Side-chain swaps in a nanobody against a TetR family regulator

The target is a bacterial transcriptional regulator of the TetR family, and the binder is a nanobody of 126 residues.

Target sequence: MARRRFATEGFTETTIRSIATDAAVDPSQVMQFFGSKEALFAAVMSIPPTVIALFDTAFEGPDEHLGERVVRAYLQAWEGSPEESEPLMAMLRGAIVNNNASTQLADFIQSRLVGGSKDRIGDDSESALRAGLASAMLVGLVTSRRIIGVPLLAEADSETLIRLVGPAIQKVLVPGTANRAS

Starting nanobody: QVQLVESGGGLVQAGGSLRLSCAASGNIRSIKAAGWYRQTPGSQRELVATIKLKRKDAAGNTNYVDSVKGRFTISGDNAKNTVYLQMSSLKPEDTAVYYCNLLVRLGSTDYPRLYWGQGTQVTVSS

The site is a mostly helical surface within the target's P48 to E86. It offers nonpolar side chains (P49, A53, L54, A58), polar ones (T50, T57, Q76, S81), basic ones (R69, R72) and acidic ones (including E60, E83 and E84). The starting nanobody meets it chiefly through its CDR3 loop, with help from CDR1, CDR2 and the framework. Residues are numbered sequentially along each chain, not by an antibody scheme.

All structures here are computer models, and every effect on binding is predicted from them rather than measured. Each variant is made from the template, meaning the best design so far, and is compared with it.

1. What does L114T, in CDR3, do to the interaction with the target? It is predicted to tighten it. Leucine rests against the target's T50, Q76 and E84, with a backbone hydrogen bond to Q76. Threonine lies against the target's L54 and hydrogen bonds to both Q76 and E84, so a small side chain with a hydroxyl seems to suit this partly polar spot. The variant becomes the template.

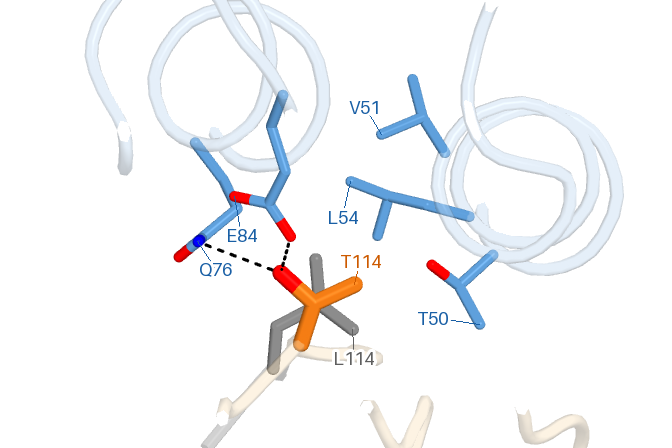
L114T, with the old side chain in gray, the new one in orange and the target's T50, V51, L54, Q76 and E84 in blue. In every panel, a dashed line is a polar contact in that particular model; the text goes by what most predictions agree on, which may be fewer bonds.

2. Does L103I, in CDR3, give better affinity than the template has? No, predicted affinity is far poorer. Leucine sits on the target's nonpolar A53 and L54, whereas the isoleucine variant cannot be placed reliably on the target. Isoleucine is just as greasy but branches closer to the backbone, which suggests that shape matters here. L103 stays.

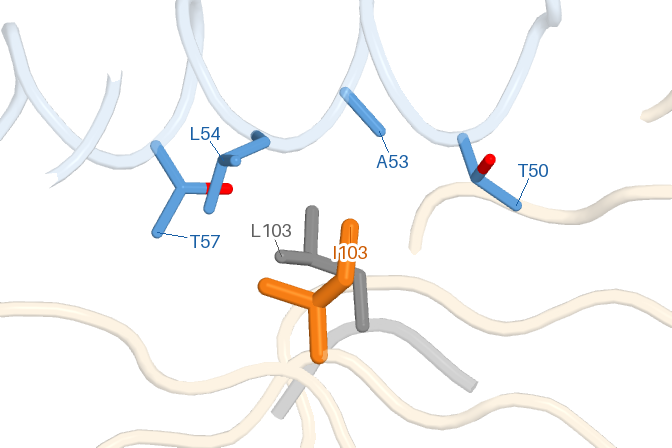
L103I beside the target's T50, A53, L54 and T57.

3. Would Y111N, in CDR3, count as an affinity-maturing swap? No, it sharply erodes predicted affinity. Tyrosine lies against the target's R69 and R72, as aromatic rings often do with arginine. The variant has no dependable bound model, but a short, neutral asparagine plausibly gives up that surface without offering a charge in return. The template is unchanged.

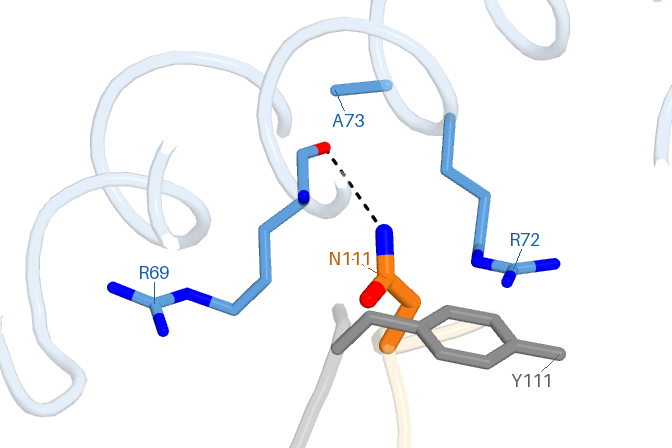
Y111N with the target's R69, R72 and A73.

4. Would the nanobody bind better or worse after T50I in its CDR2? Much worse, the prediction says. The binder's T50 touches the target's P49, and with isoleucine there is no trustworthy bound arrangement to inspect. Extra bulk or the missing hydroxyl could be responsible, but the contacts do not settle it. Threonine is kept.

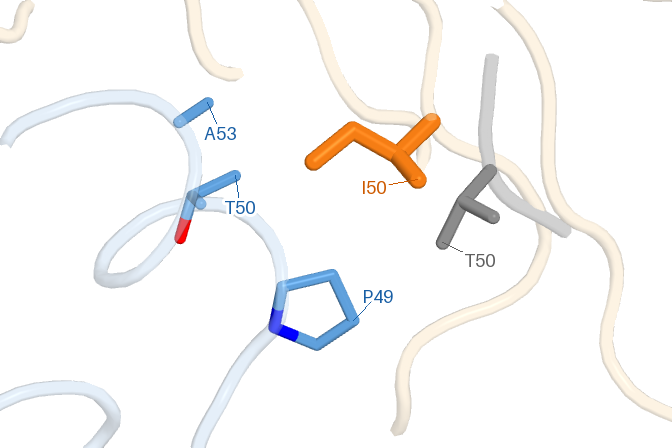
The binder's T50I near the target's P49, T50 and A53.

5. What does Y111D do to the interaction? It tightens the modelled interaction. The tyrosine's contact with the target's R69 and R72 gives way to an aspartate that rests on R72 and forms a salt bridge with it. Since the similarly sized asparagine fares so poorly, the negative charge is the likely source of the gain. D111 joins T114 in the template.

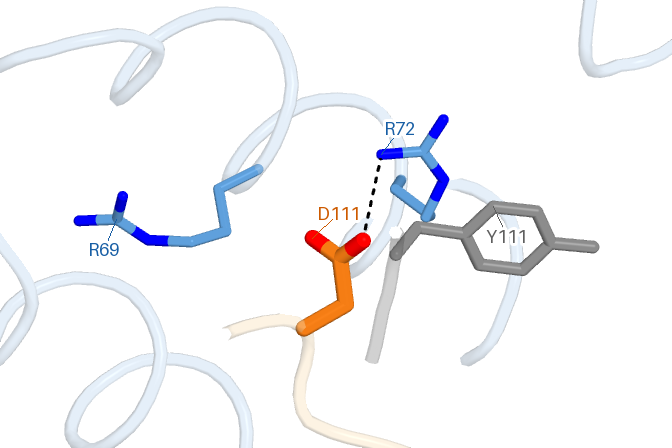
Y111D alongside the target's R69 and R72.

6. Does R105A, in CDR3, improve on the template's affinity? No, computed affinity falls steeply. Arginine leans on the target's T57 and hydrogen bonds to its backbone, while alanine keeps no consistent contact with the target. The binder's R113 picks up a contact with the target's R72, apparently too little to make up for that loss. R105 remains.

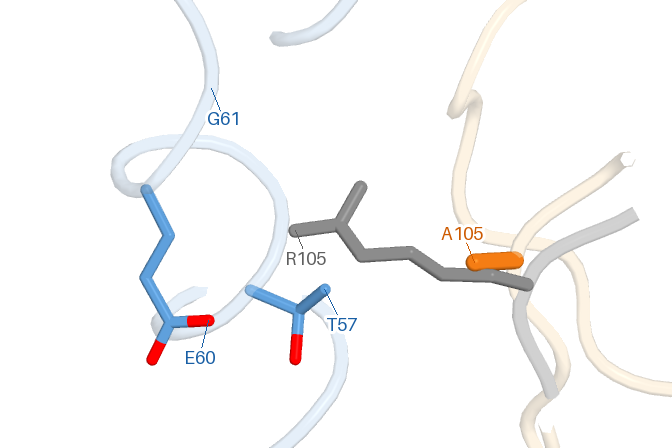
R105A near the target's T57, E60 and G61.

7. Is L103D an affinity-maturing change? No, it is expected to erode affinity severely. In this template, leucine covers the target's T50, A53 and L54. The aspartate variant yields no reliable complex, perhaps because burying a charge on this largely nonpolar patch strips it of water and supplies no opposite charge. The swap is dropped.

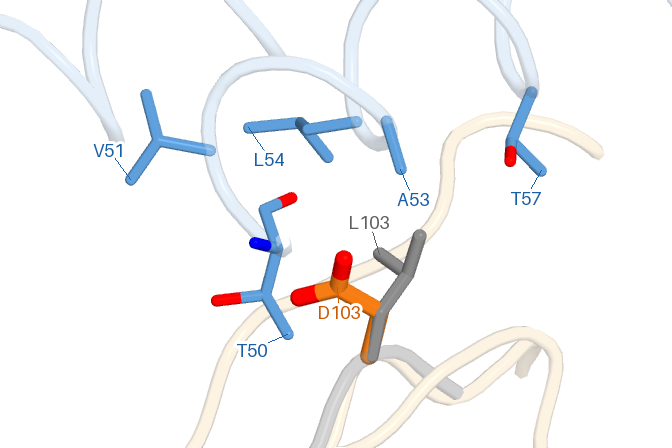
L103D, laid onto the earlier design's pose, with the target's T50, V51, A53, L54 and T57.

8. Would binding be better or worse after L103F? Far worse, by prediction. Leucine fits against the target's T50, A53 and L54, but how the phenylalanine variant would dock is uncertain. Its ring is hydrophobic too, yet probably too broad and rigid for the space. The template keeps leucine.

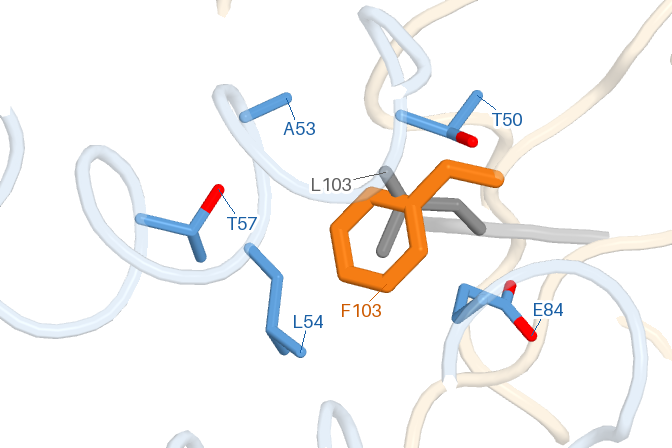
L103F among the target's T50, A53, L54, T57 and E84.

9. What does T114A do to the interaction? It is predicted to loosen it. Threonine here touches the target's T50 and L54 and hydrogen bonds to Q76 and E84, with a backbone bond to Q76 as well. Alanine only grazes Q76 and E84, which suggests that threonine's advantage over leucine involves its hydroxyl and fit as well as its smaller size. T114 is retained.

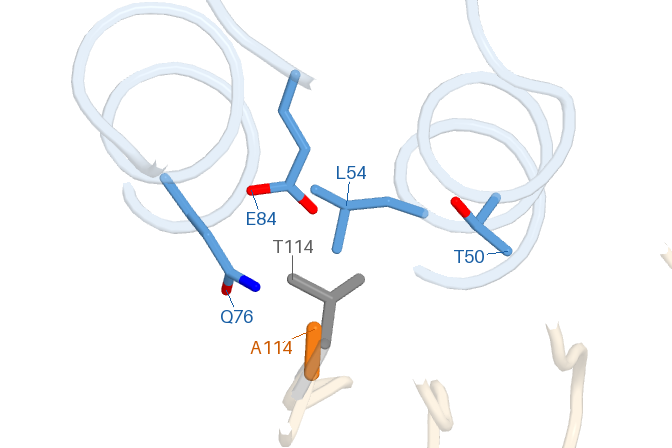
T114A with the target's T50, L54, Q76 and E84.

10. Does A33Y, in CDR1, give better affinity than the template has? No, modelled affinity is poorer. Alanine only brushes the target's T50 and A53, while tyrosine presses against both and reaches P49. The added contact does not explain the decline, and it shows that covering more surface need not improve a prediction. A33 stays.

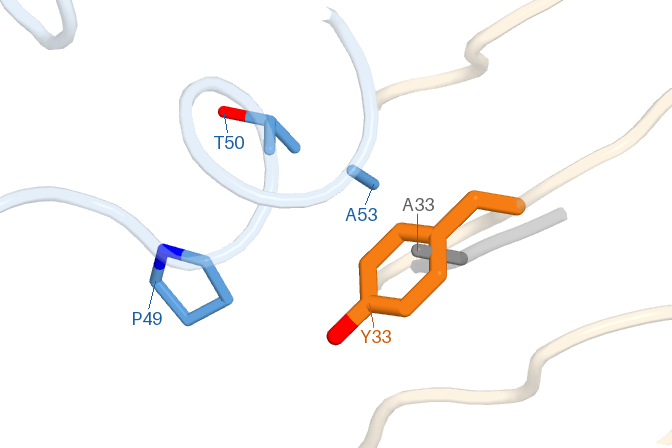
A33Y beside the target's P49, T50 and A53.

11. Would R113F, in CDR3, be considered affinity-maturing? Yes, it matures predicted affinity. Arginine contacts the target's Q76, whereas phenylalanine lies against R72. Its neighbors adjust too: the binder's D111 now touches the target's R69, P112 gains a backbone hydrogen bond to Q76, and T114 loses its side-chain bond to Q76. Trading a positive charge for a ring beside the target's arginines may ease repulsion and help seat the loop. F113 enters the template.

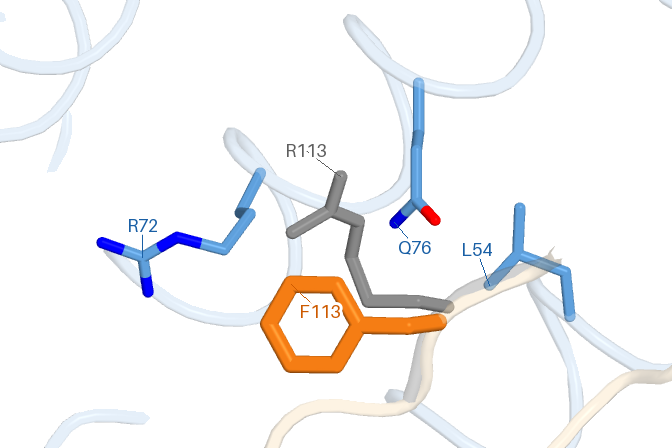
R113F with the target's L54, R72 and Q76.

12. Would the nanobody bind better or worse after D111Y, which restores the starting residue? Much worse, as computed. The swap removes an aspartate that contacts the target's R69 and R72 and forms a salt bridge with R72, and no credible bound structure emerges. Tyrosine is workable in the earlier designs with R113, so besides lacking the charge it may sit badly next to F113. D111 is kept.

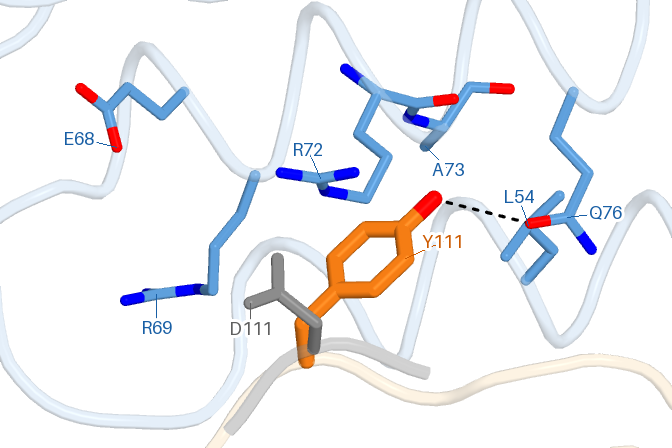
D111Y amid the target's L54, E68, R69, R72, A73 and Q76.

13. What does L103F do to the interaction now that the template carries F113? It greatly loosens the predicted interaction. Leucine still rests on the target's A53 and L54, and the phenylalanine variant again cannot be positioned with confidence. The adjustments elsewhere in CDR3 seem to open no room for a ring here. L103 remains.

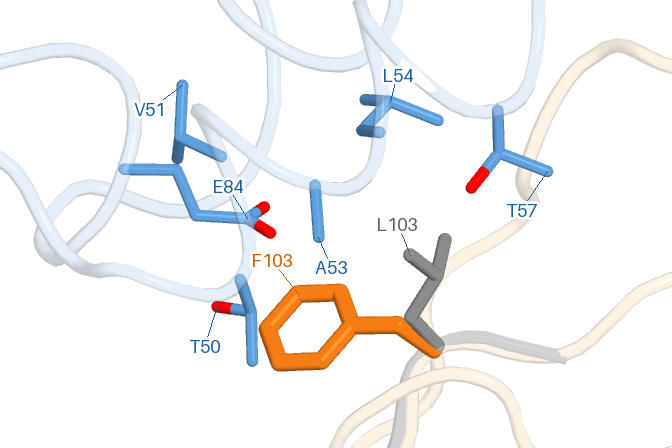
L103F, laid onto the earlier design's pose, with the target's T50, V51, A53, L54, T57 and E84.

14. Does R105N give better affinity than the template has? No, expected affinity is poorer. Arginine hydrogen bonds to the backbone of the target's T57, which asparagine scarcely reaches. Asparagine can donate hydrogen bonds too, so this result and the one for alanine together suggest that length matters. The template keeps R105.

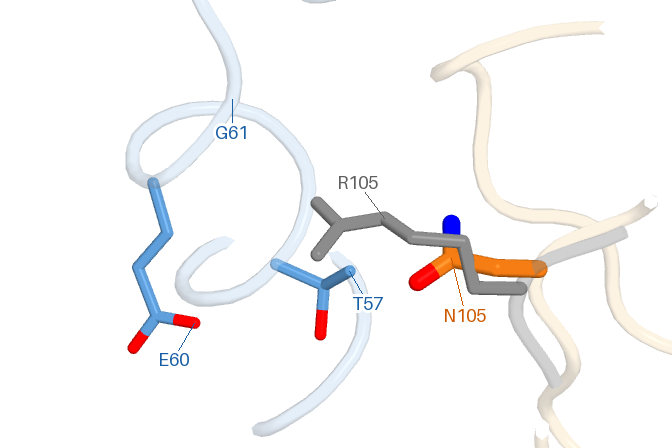
R105N near the target's T57, E60 and G61.

15. Would D111I count as affinity-maturing? No, it erodes predicted affinity badly. Aspartate lies against the target's R69 and R72 and pairs with the charge of R72, while the isoleucine variant has no convincing docked arrangement. A branched hydrocarbon presumably suits these arginines poorly, offering neither a negative charge nor an aromatic face. The swap is not carried forward.

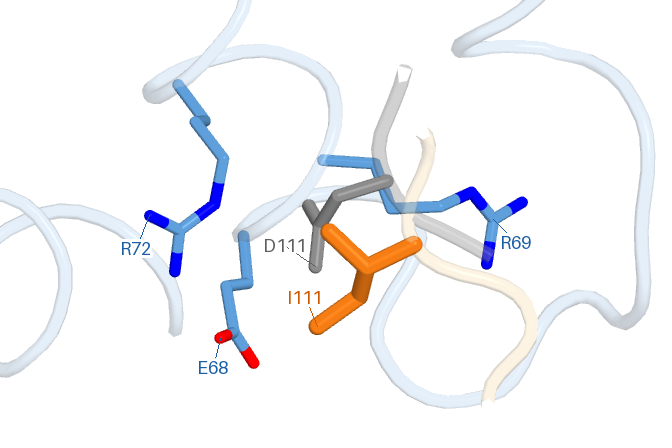
D111I beside the target's E68, R69 and R72.

The best design overall carries L114T, Y111D and R113F, all in CDR3. It is predicted to bind far better than the starting nanobody, and its interface is modelled with confidence.

Final nanobody: QVQLVESGGGLVQAGGSLRLSCAASGNIRSIKAAGWYRQTPGSQRELVATIKLKRKDAAGNTNYVDSVKGRFTISGDNAKNTVYLQMSSLKPEDTAVYYCNLLVRLGSTDDPFTYWGQGTQVTVSS

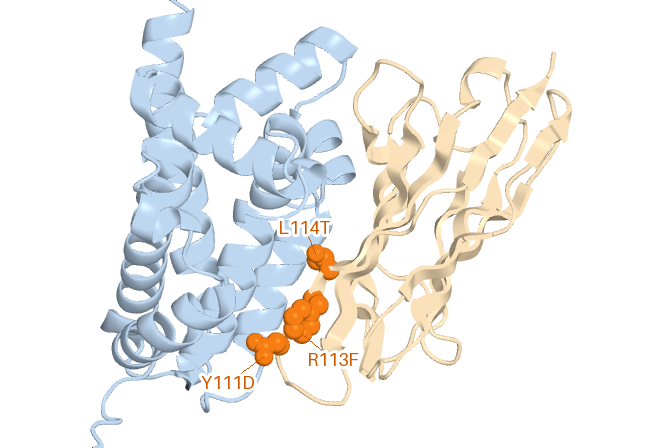
The whole final complex, with the target in pale blue, the binder in pale orange and the side chains that differ from the start as orange spheres.

What does this target want from a binder? The predictions favor a CDR3 that matches each patch of the site in turn. At binder position 111 they favor aspartate, facing the target's R69 and R72, and at 113 a phenylalanine against R72. At 114 they favor threonine, small and able to hydrogen bond near the target's Q76 and E84. Position 103 does best with the shape of leucine over the target's A53 and L54, and position 105 with an arginine long enough to reach the backbone of T57.

Other binder residues share the modelled interface, though no swap tests them. P112 lies across the target's L54, T57, A58 and R69, D110 meets P62 and R69, and K32 touches T57. From the framework, Y37, R45 and W116 gather around the target's E83, with R45 forming a salt bridge to it and W116 a hydrogen bond to S81.

The predictions disfavor isoleucine, aspartate or phenylalanine at binder position 103, short side chains at 105, and alanine at 114. They also count against the uncharged residues tried at 111, and against the bulkier tyrosine at 33 and isoleucine at 50. Matching charge, reach and shape appears to matter more here than simply adding contact.